Student: The target is a DUF2442 domain-containing protein from Bacillota, possibly just one domain: MVQIKEVIPQEDYLLEVILNNGSSISLNMKSRLNTVRFRMLADQEFFRKVTSDGRFVSWGDEVEISVSEVFQLAQK
The starting nanobody, numbered sequentially along its chain, is: QWQLVESGGGLVQAGGSLRLSCTASGFTISDNAMAWYRQTAGNEREWVAFINRRGGNTYAKSVKGRFTISRDNAKNTVYLQMNSLKPEDTAVYYCATDRPGDSGDSEETYWGQGTPVTVSS

In silico complex, binder last:
Amino acid sequence: MVQIKEVIPQEDYLLEVILNNGSSISLNMKSRLNTVRFRMLADQEFFRKVTSDGRFVSWGDEVEISVSEVFQLAQK
Amino acid sequence: QWQLVESGGGLVQAGGSLRLSCTASGFTISDNAMAWYRQTAGNEREWVAFINRRGGNTYAKSVKGRFTISRDNAKNTVYLQMNSLKPEDTAVYYCATDRPGDSGDSEETYWGQGTPVTVSS
């Protein structure tokens, strides 16, 4: 499984996920802000504090997305 | 079929405590993010507390330090311990999670029926 090299928060709740193979995925979180899991991302300041350890996209200890879930969510 | 059943609500005097329970069936709570919301008449549901799949949790500013969300995976149950209750905490409390839609669809919020809490002064 490829790993996450970098995550870049963008305008309008878009998240660019750059993989270690040079590819990138544009993940649209806006349509998911009404769910229990992702509601707190609606706070723009919190959304922009995204990080990654290579295996997960994380917002603090509260919200995380695995690499496989990034691909699943992108297939919207 | 998925079910969420809240219990533990009631009448309590200000300064008192209640523990709400939300028991799930049809799915495993450790695989899902869970939250508590509350609603007063004429208002939209207000988020109260959240617990993620790994146990990380967070709270609305108005309840932080007084409320604690926790879960017992063996009982498939999420709790909300409410301490130092105030009349402003009077509401119907709902447990919520995300449920998958039909084949491959986006997730949708699934709610319990709610448990009423009244805090008298």
């Amino acid at each position: 499984m490829v790993q996450i090299k970098e995550v870049i928060p963008q305008e309008d709740y878009l998240l660019e996920v750059i993989l270690n193979n040079g590819s990138s995925i544009s993940l649209n979180m806006k349509s998911r802000l009404n769910t229990v899991r992702f509601r707190m991302l609606a706070d723009q300041e919190f959304f922009r504090k995204v990080t990654s350890d290579g295996r997960f996209v994380s917002w603090g200890d509260e919200v995380e997305i695995s690499v496989s879930e990034v691909f699943q969510l992108a297939q919207k | 079929q998925w079910q969420l059943v809240e219990s533990g609500g009631g009448l309590v005097q200000a300064g008192g405590s209640l523990r709400l329970s939300c028991t799930a069936s049809g799915f495993t709570i450790s695989d899902n993010a869970m939250a508590w919301y509350r609603q007063t008449a004429g208002n939209e549901r207000e988020w109260v507390a959240f617990i993620n799949r790994r146990g990380g949790n967070t709270y609305a500013k108005s309840v932080k330090g007084r409320f604690t969300i926790s879960r017992d995976n063996a009982k498939n149950t999420v709790y909300l311990q409410m301490n130092s209750l105030k009349p402003e905490d009077t509401a119907v409390y709902y447990c919520a999670t995300d449920r998958p839609g039909d084949s491959g669809d986006s997730e949708e919020t699934y709610w319990g029926q709610g448990t009423p809490v009244t805090v008298s002064s």
How does it sit?

Tutor: All structures and binding effects here come from computation, not measurement. In the binder's CDR2, R53 and R54 form salt bridges with target E69 and E64 respectively, and N52 hydrogen-bonds to the backbone of target D61 and E62. Binder F50 rests on target V36, M40 and E62, while D98 in CDR3 hydrogen-bonds to the backbone of target V36 and R37.

Student: The first step is R54→T + D98→T. Claim: it binds better. Agree or disagree?

Tutor: Disagree; predicted binding is far worse. Threonine cannot replace the salt bridge to target E64 and may miss D98's backbone bonds, but the variant has no reliable placement.

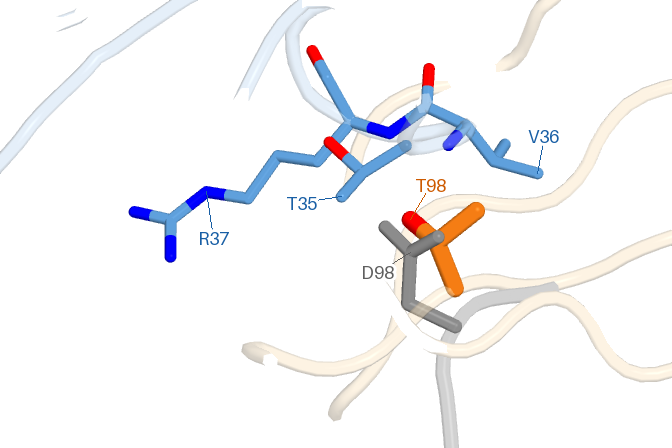
D98→T overlaid on the earlier pose near target T35, V36 and R37, with the old side chain gray, the new orange and the target blue. Dashes in these pictures mark polar contacts in a single prediction; the discussion ignores those that don't recur across predictions.

Student: Does F50→I + R54→L hold on as well as before?

Tutor: No, it is predicted to hold less well. Isoleucine keeps target M40 but trades V36 and E62 for R39. Leucine still touches target E64, without the charge for a salt bridge.

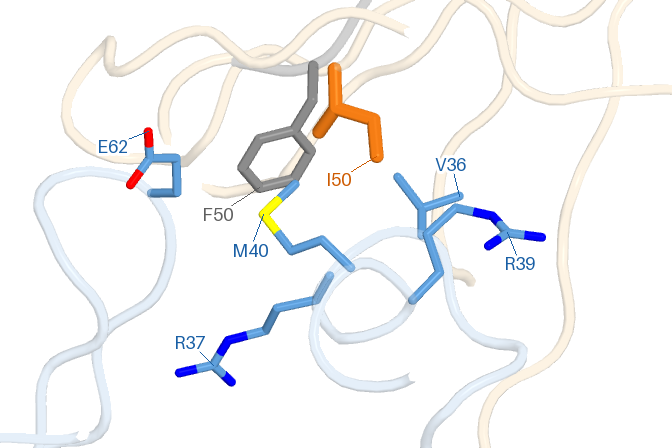
F50→I near target V36, R39, M40 and E62.

Student: My colleague thinks N52→E + T58→I binds more poorly. Is that true?

Tutor: Yes, far more poorly in the prediction, with no dependable pose. Glutamate may be repelled by target D61 and E62, where N52 bonds, and T58's fit against target M40 and E62 may also suffer.

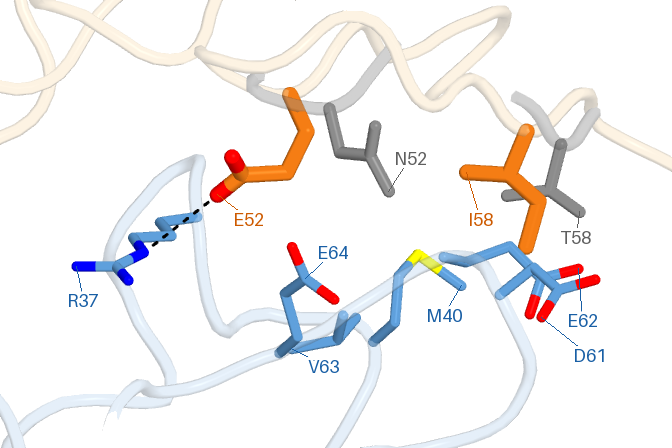
N52→E + T58→I near target M40, D61 and E62.

Student: How does G56→S + S106→D compare with the running best?

Tutor: It outperforms it in predicted affinity and becomes the running best. Glycine only grazes target D61, whereas serine rests against it and hydrogen-bonds to its backbone. Binder S106 has no steady partner, while aspartate just reaches the target's positive R32 and K76. Either edit could contribute.

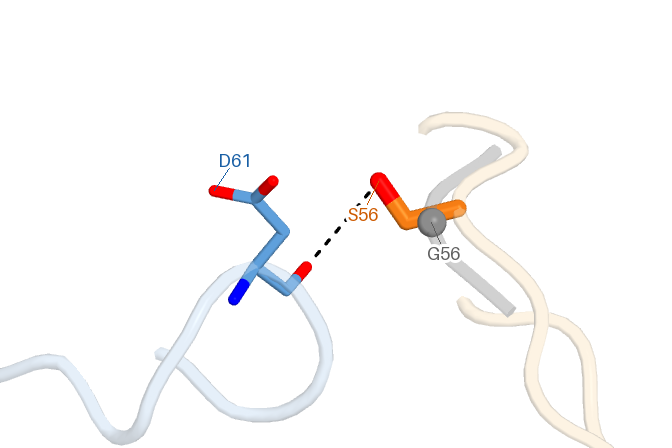
G56→S beside target D61.

Student: Estimate whether R54→S + S56→R improves, impairs or maintains binding.

Tutor: It likely impairs it greatly. The new contacts are uncertain, but the edits remove the salt bridge to target E64 and the serine that bonds to target D61.

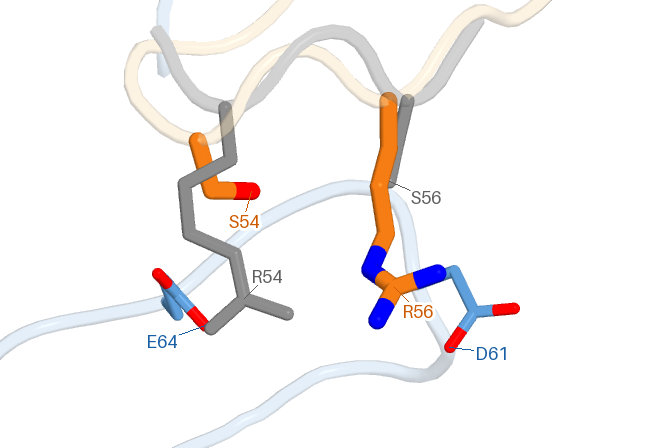
R54→S + S56→R near target D61 and E64.

Student: Claim: A33→N + T58→G beats the running best. Agree?

Tutor: Disagree; modelled binding is far worse, and no clear pose emerges. Asparagine may crowd target R37, where the small alanine fits, and glycine has no side chain to lay against target M40 and E62.

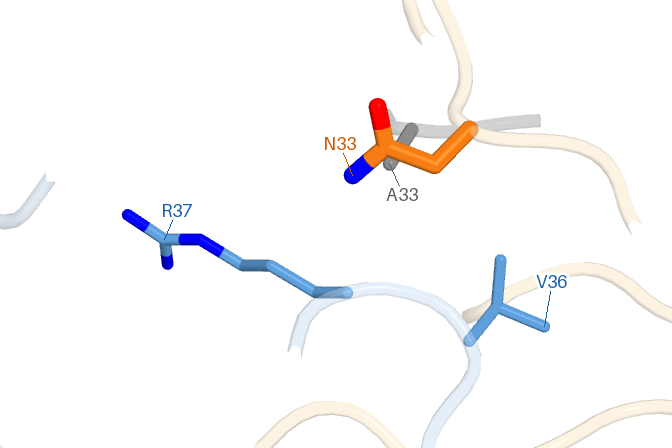
A33→N near target V36 and R37.

Student: Does F50→M + D98→L still hold the target as well?

Tutor: No, its predicted hold is far weaker, and its placement is uncertain. Leucine's side chain cannot hydrogen-bond to the backbone of target V36 and R37, and flexible methionine may cover target V36 and M40 less well than a ring.

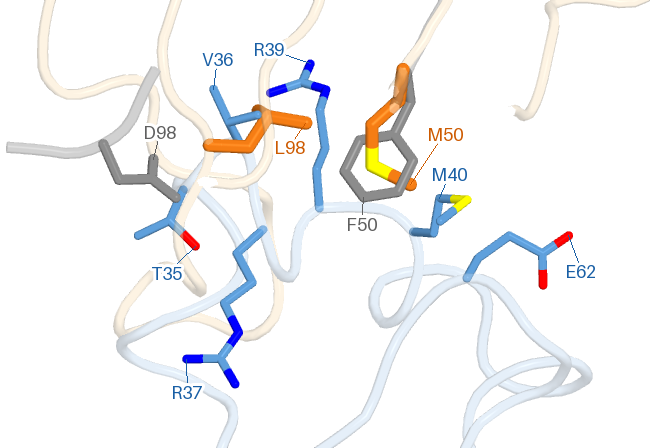
F50→M + D98→L overlaid on the earlier pose near target V36, R37 and M40.

Student: Is F50→L + S56→R a poorer binder, as my colleague suspects?

Tutor: Yes, it is predicted to be poorer. Leucine only brushes target V36 and M40, which phenylalanine lies against. Arginine stays in contact with target D61 but loses serine's backbone hydrogen bond.

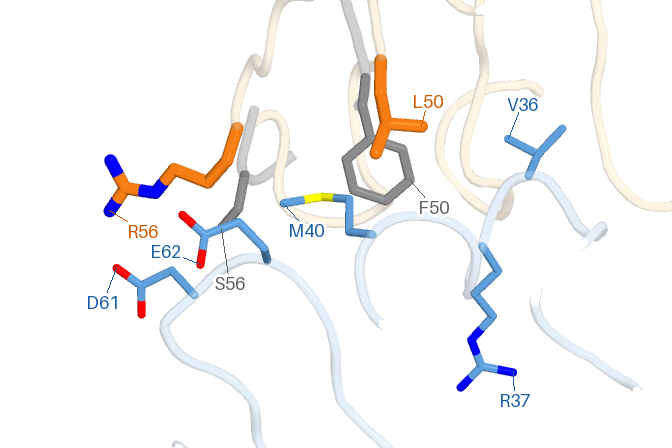
F50→L + S56→R near target V36, M40 and D61.

Student: Where does R53→Y + S56→R stand against the running best?

Tutor: It falls far short in computed affinity. Tyrosine touches and hydrogen-bonds to target E64, giving up the salt bridge to target E69. Binder R56 swaps serine's backbone bond for a salt bridge with target D61. The new contacts apparently cannot repay the losses.

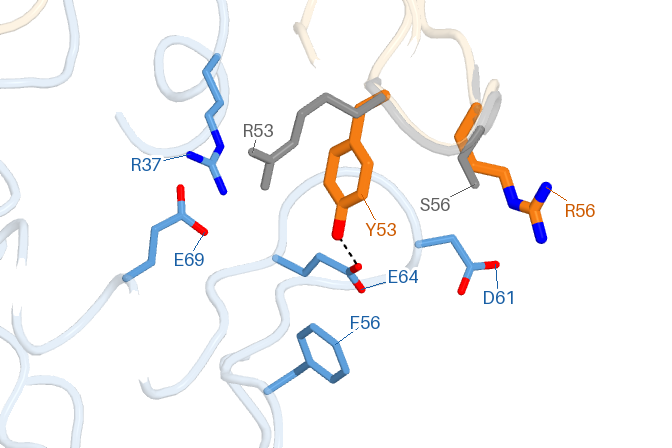
R53→Y + S56→R near target R37, D61, E64 and E69.

Student: Would A35→Y + A96→M improve, impair or maintain binding?

Tutor: It is expected to impair it severely. Both alanines lightly touch target V36, so larger side chains may leave it no room. Without a trustworthy pose, that remains an inference.

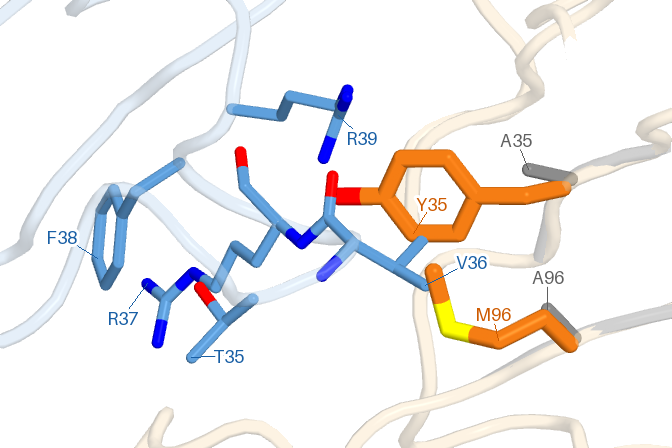
A35→Y + A96→M overlaid on the earlier pose around target V36.

Student: Claim: F50→Y + T109→V is a better binder. Agree or disagree?

Tutor: Agree; it is predicted to bind better, and both edits carry forward. Tyrosine keeps the ring against target V36 and M40 and adds a hydrogen bond to the backbone of target E62. Valine exchanges threonine's bond to the target's N34 backbone for nonpolar contact with T35 and V36. Binder A33 loses its packing against target R37. Neither edit can take sole credit.

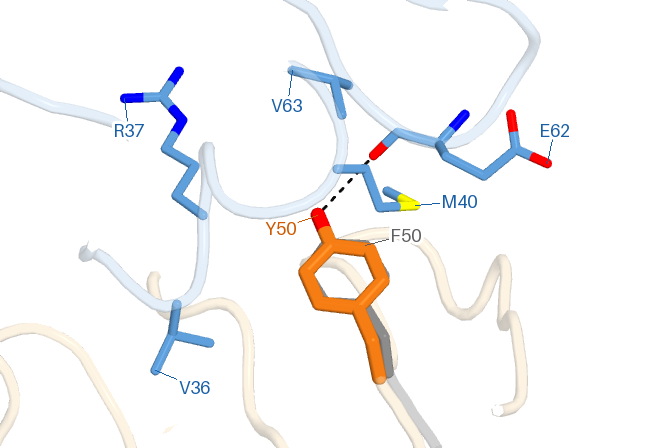
F50→Y near target V36, M40 and E62.

Student: Does A35→F + D106→E hold on as well as this running best?

Tutor: No, far less well in the model, which cannot place it reliably. In the running best, A35 sits against target V36, and D106 now forms salt bridges with target R32 and K76. Phenylalanine may crowd the first site, while glutamate's extra length may misalign the second.

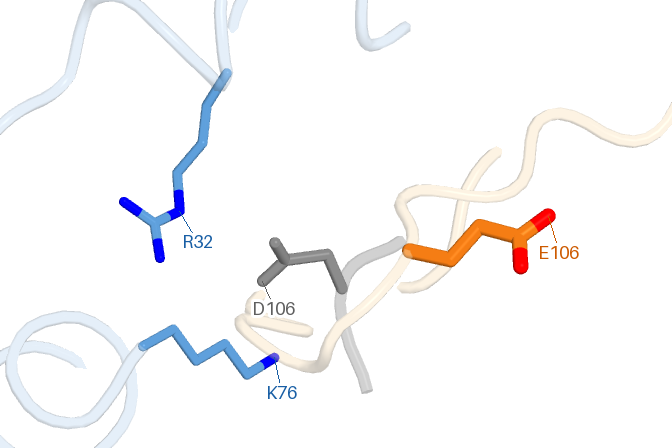
D106→E overlaid on the earlier pose near target R32 and K76.

Student: My colleague expects weaker binding from T97→L + D98→W. Is that so?

Tutor: Yes, predicted binding is far weaker, with no settled pose. Binder T97 skims target V36, and D98 nestles against target T35 and V36. Added bulk probably disrupts that fit and aspartate's backbone bonds.

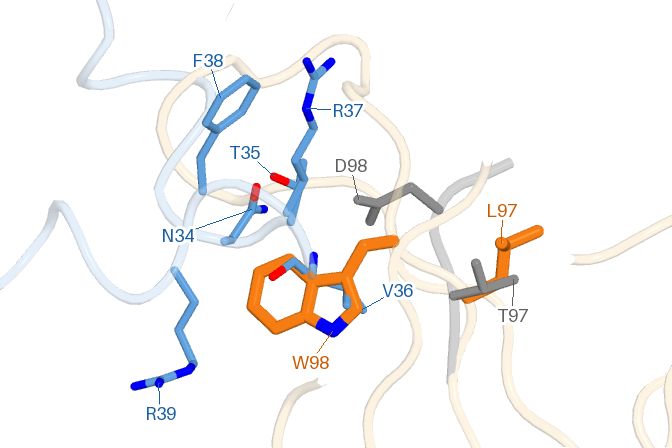
T97→L + D98→W overlaid on the earlier pose near target T35, V36 and R37.

Student: How does R54→G + D102→G compare in affinity?

Tutor: It is predicted to fall short. Glycine loses R54's salt bridge to target E64 and the bond it now makes to the target's D61 backbone. Binder A33 regains target R37, while binder T58 loses target E62. Position 102 has no steady contact either way, which points toward position 54 without isolating it.

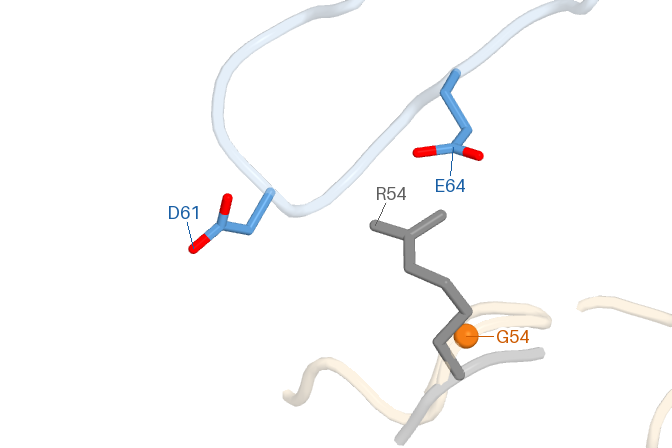
R54→G near target D61 and E64.

Student: Estimate the effect of A33→W + R54→K on binding.

Tutor: A large impairment is predicted, and the pose is unresolved. Tryptophan may not fit where alanine just meets target V36 and R37. Lysine keeps the charge but may not engage both target D61 and E64 as arginine does.

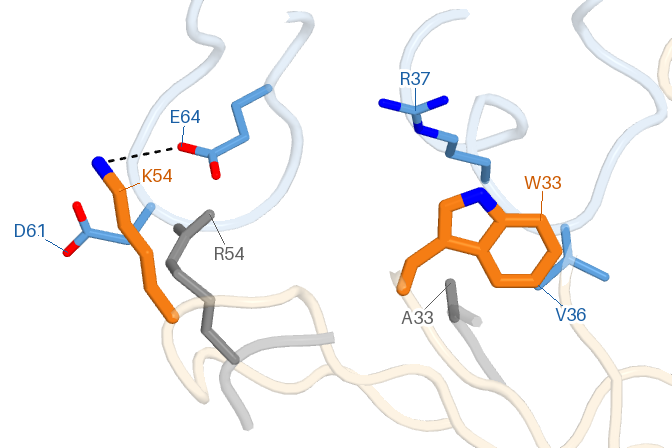
A33→W + R54→K near target V36, R37, D61 and E64.

Student: Claim: R53→K + V109→T improves on the running best. Agree?

Tutor: Disagree; computed binding is worse. Lysine has no lasting contact, escaping the like charge of target R37 but losing the salt bridge to target E69. Threonine recovers the backbone bond to target N34 at the cost of packing against T35 and V36.

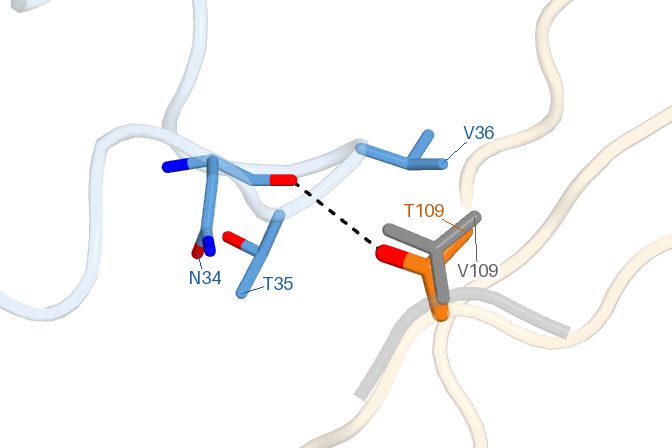
V109→T near target N34, T35 and V36.

Student: Does T97→W + D98→M keep as good a hold?

Tutor: No, the modelled hold is far weaker, with no convincing placement. Methionine is a poor substitute for aspartate as a hydrogen-bond acceptor, and tryptophan may crowd target V36, which threonine only grazes.

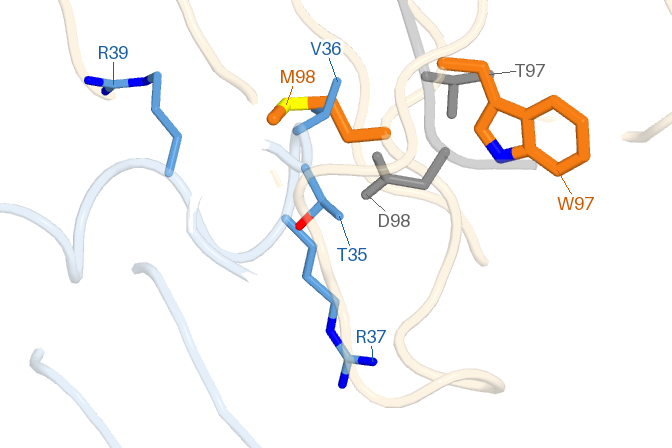
T97→W + D98→M overlaid on the earlier pose near target T35, V36 and R37.

Student: Does R54→Y + D98→E bind more poorly, as my colleague thinks?

Tutor: Yes, far more poorly by prediction, and its contacts cannot be assigned. Tyrosine forfeits the salt bridge to target E64. Glutamate keeps D98's charge but may be too long for the backbone of target V36 and R37.

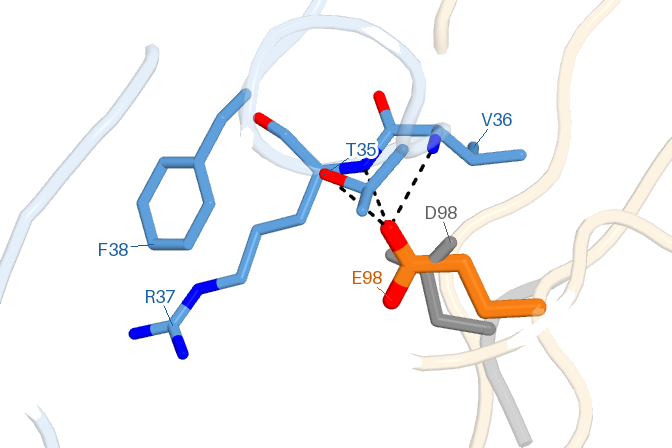
D98→E near target T35, V36 and R37.

Student: Which design is best overall?

Tutor: The one carrying F50→Y + G56→S + S106→D + T109→V. It is predicted to bind better than the start, with moderate confidence in its interface: QWQLVESGGGLVQAGGSLRLSCTASGFTISDNAMAWYRQTAGNEREWVAYINRRGSNTYAKSVKGRFTISRDNAKNTVYLQMNSLKPEDTAVYYCATDRPGDSGDDEEVYWGQGTPVTVSS

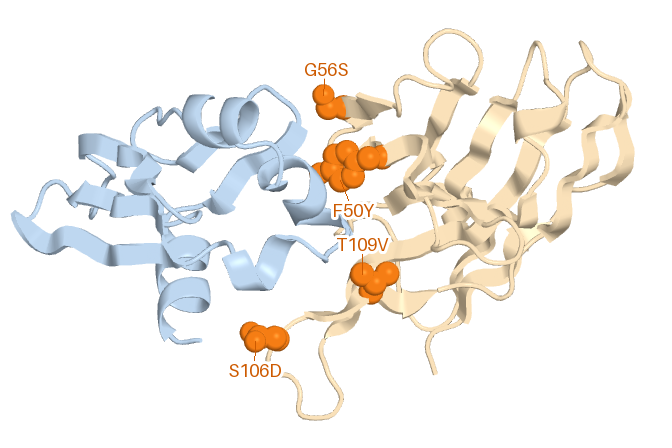
The final complex, with the target pale blue, the binder pale orange and side chains that differ from the start as orange spheres.

Student: What does this target want from a binder?

Tutor: Around target V36 and M40, the predictions favor close packing from binder Y50, T58, V109 and a small A35. They favor hydrogen bonds to the target's backbone, from binder D98 to target V36 and R37, and from binder Y50, N52, R54 and S56 to the target's D61–E62 stretch. They also favor matched charges: binder R53 and R54 facing target E69 and E64, and binder D106 facing target R32 and K76.

Because the edits come in pairs, individual preferences are inferred. The predictions argue against bulk at binder positions 33, 35, 96 and 97, an acid at 52, arginine at 56, losing the ring at 50, and replacing R53, R54 or D98, even with a residue of the same charge.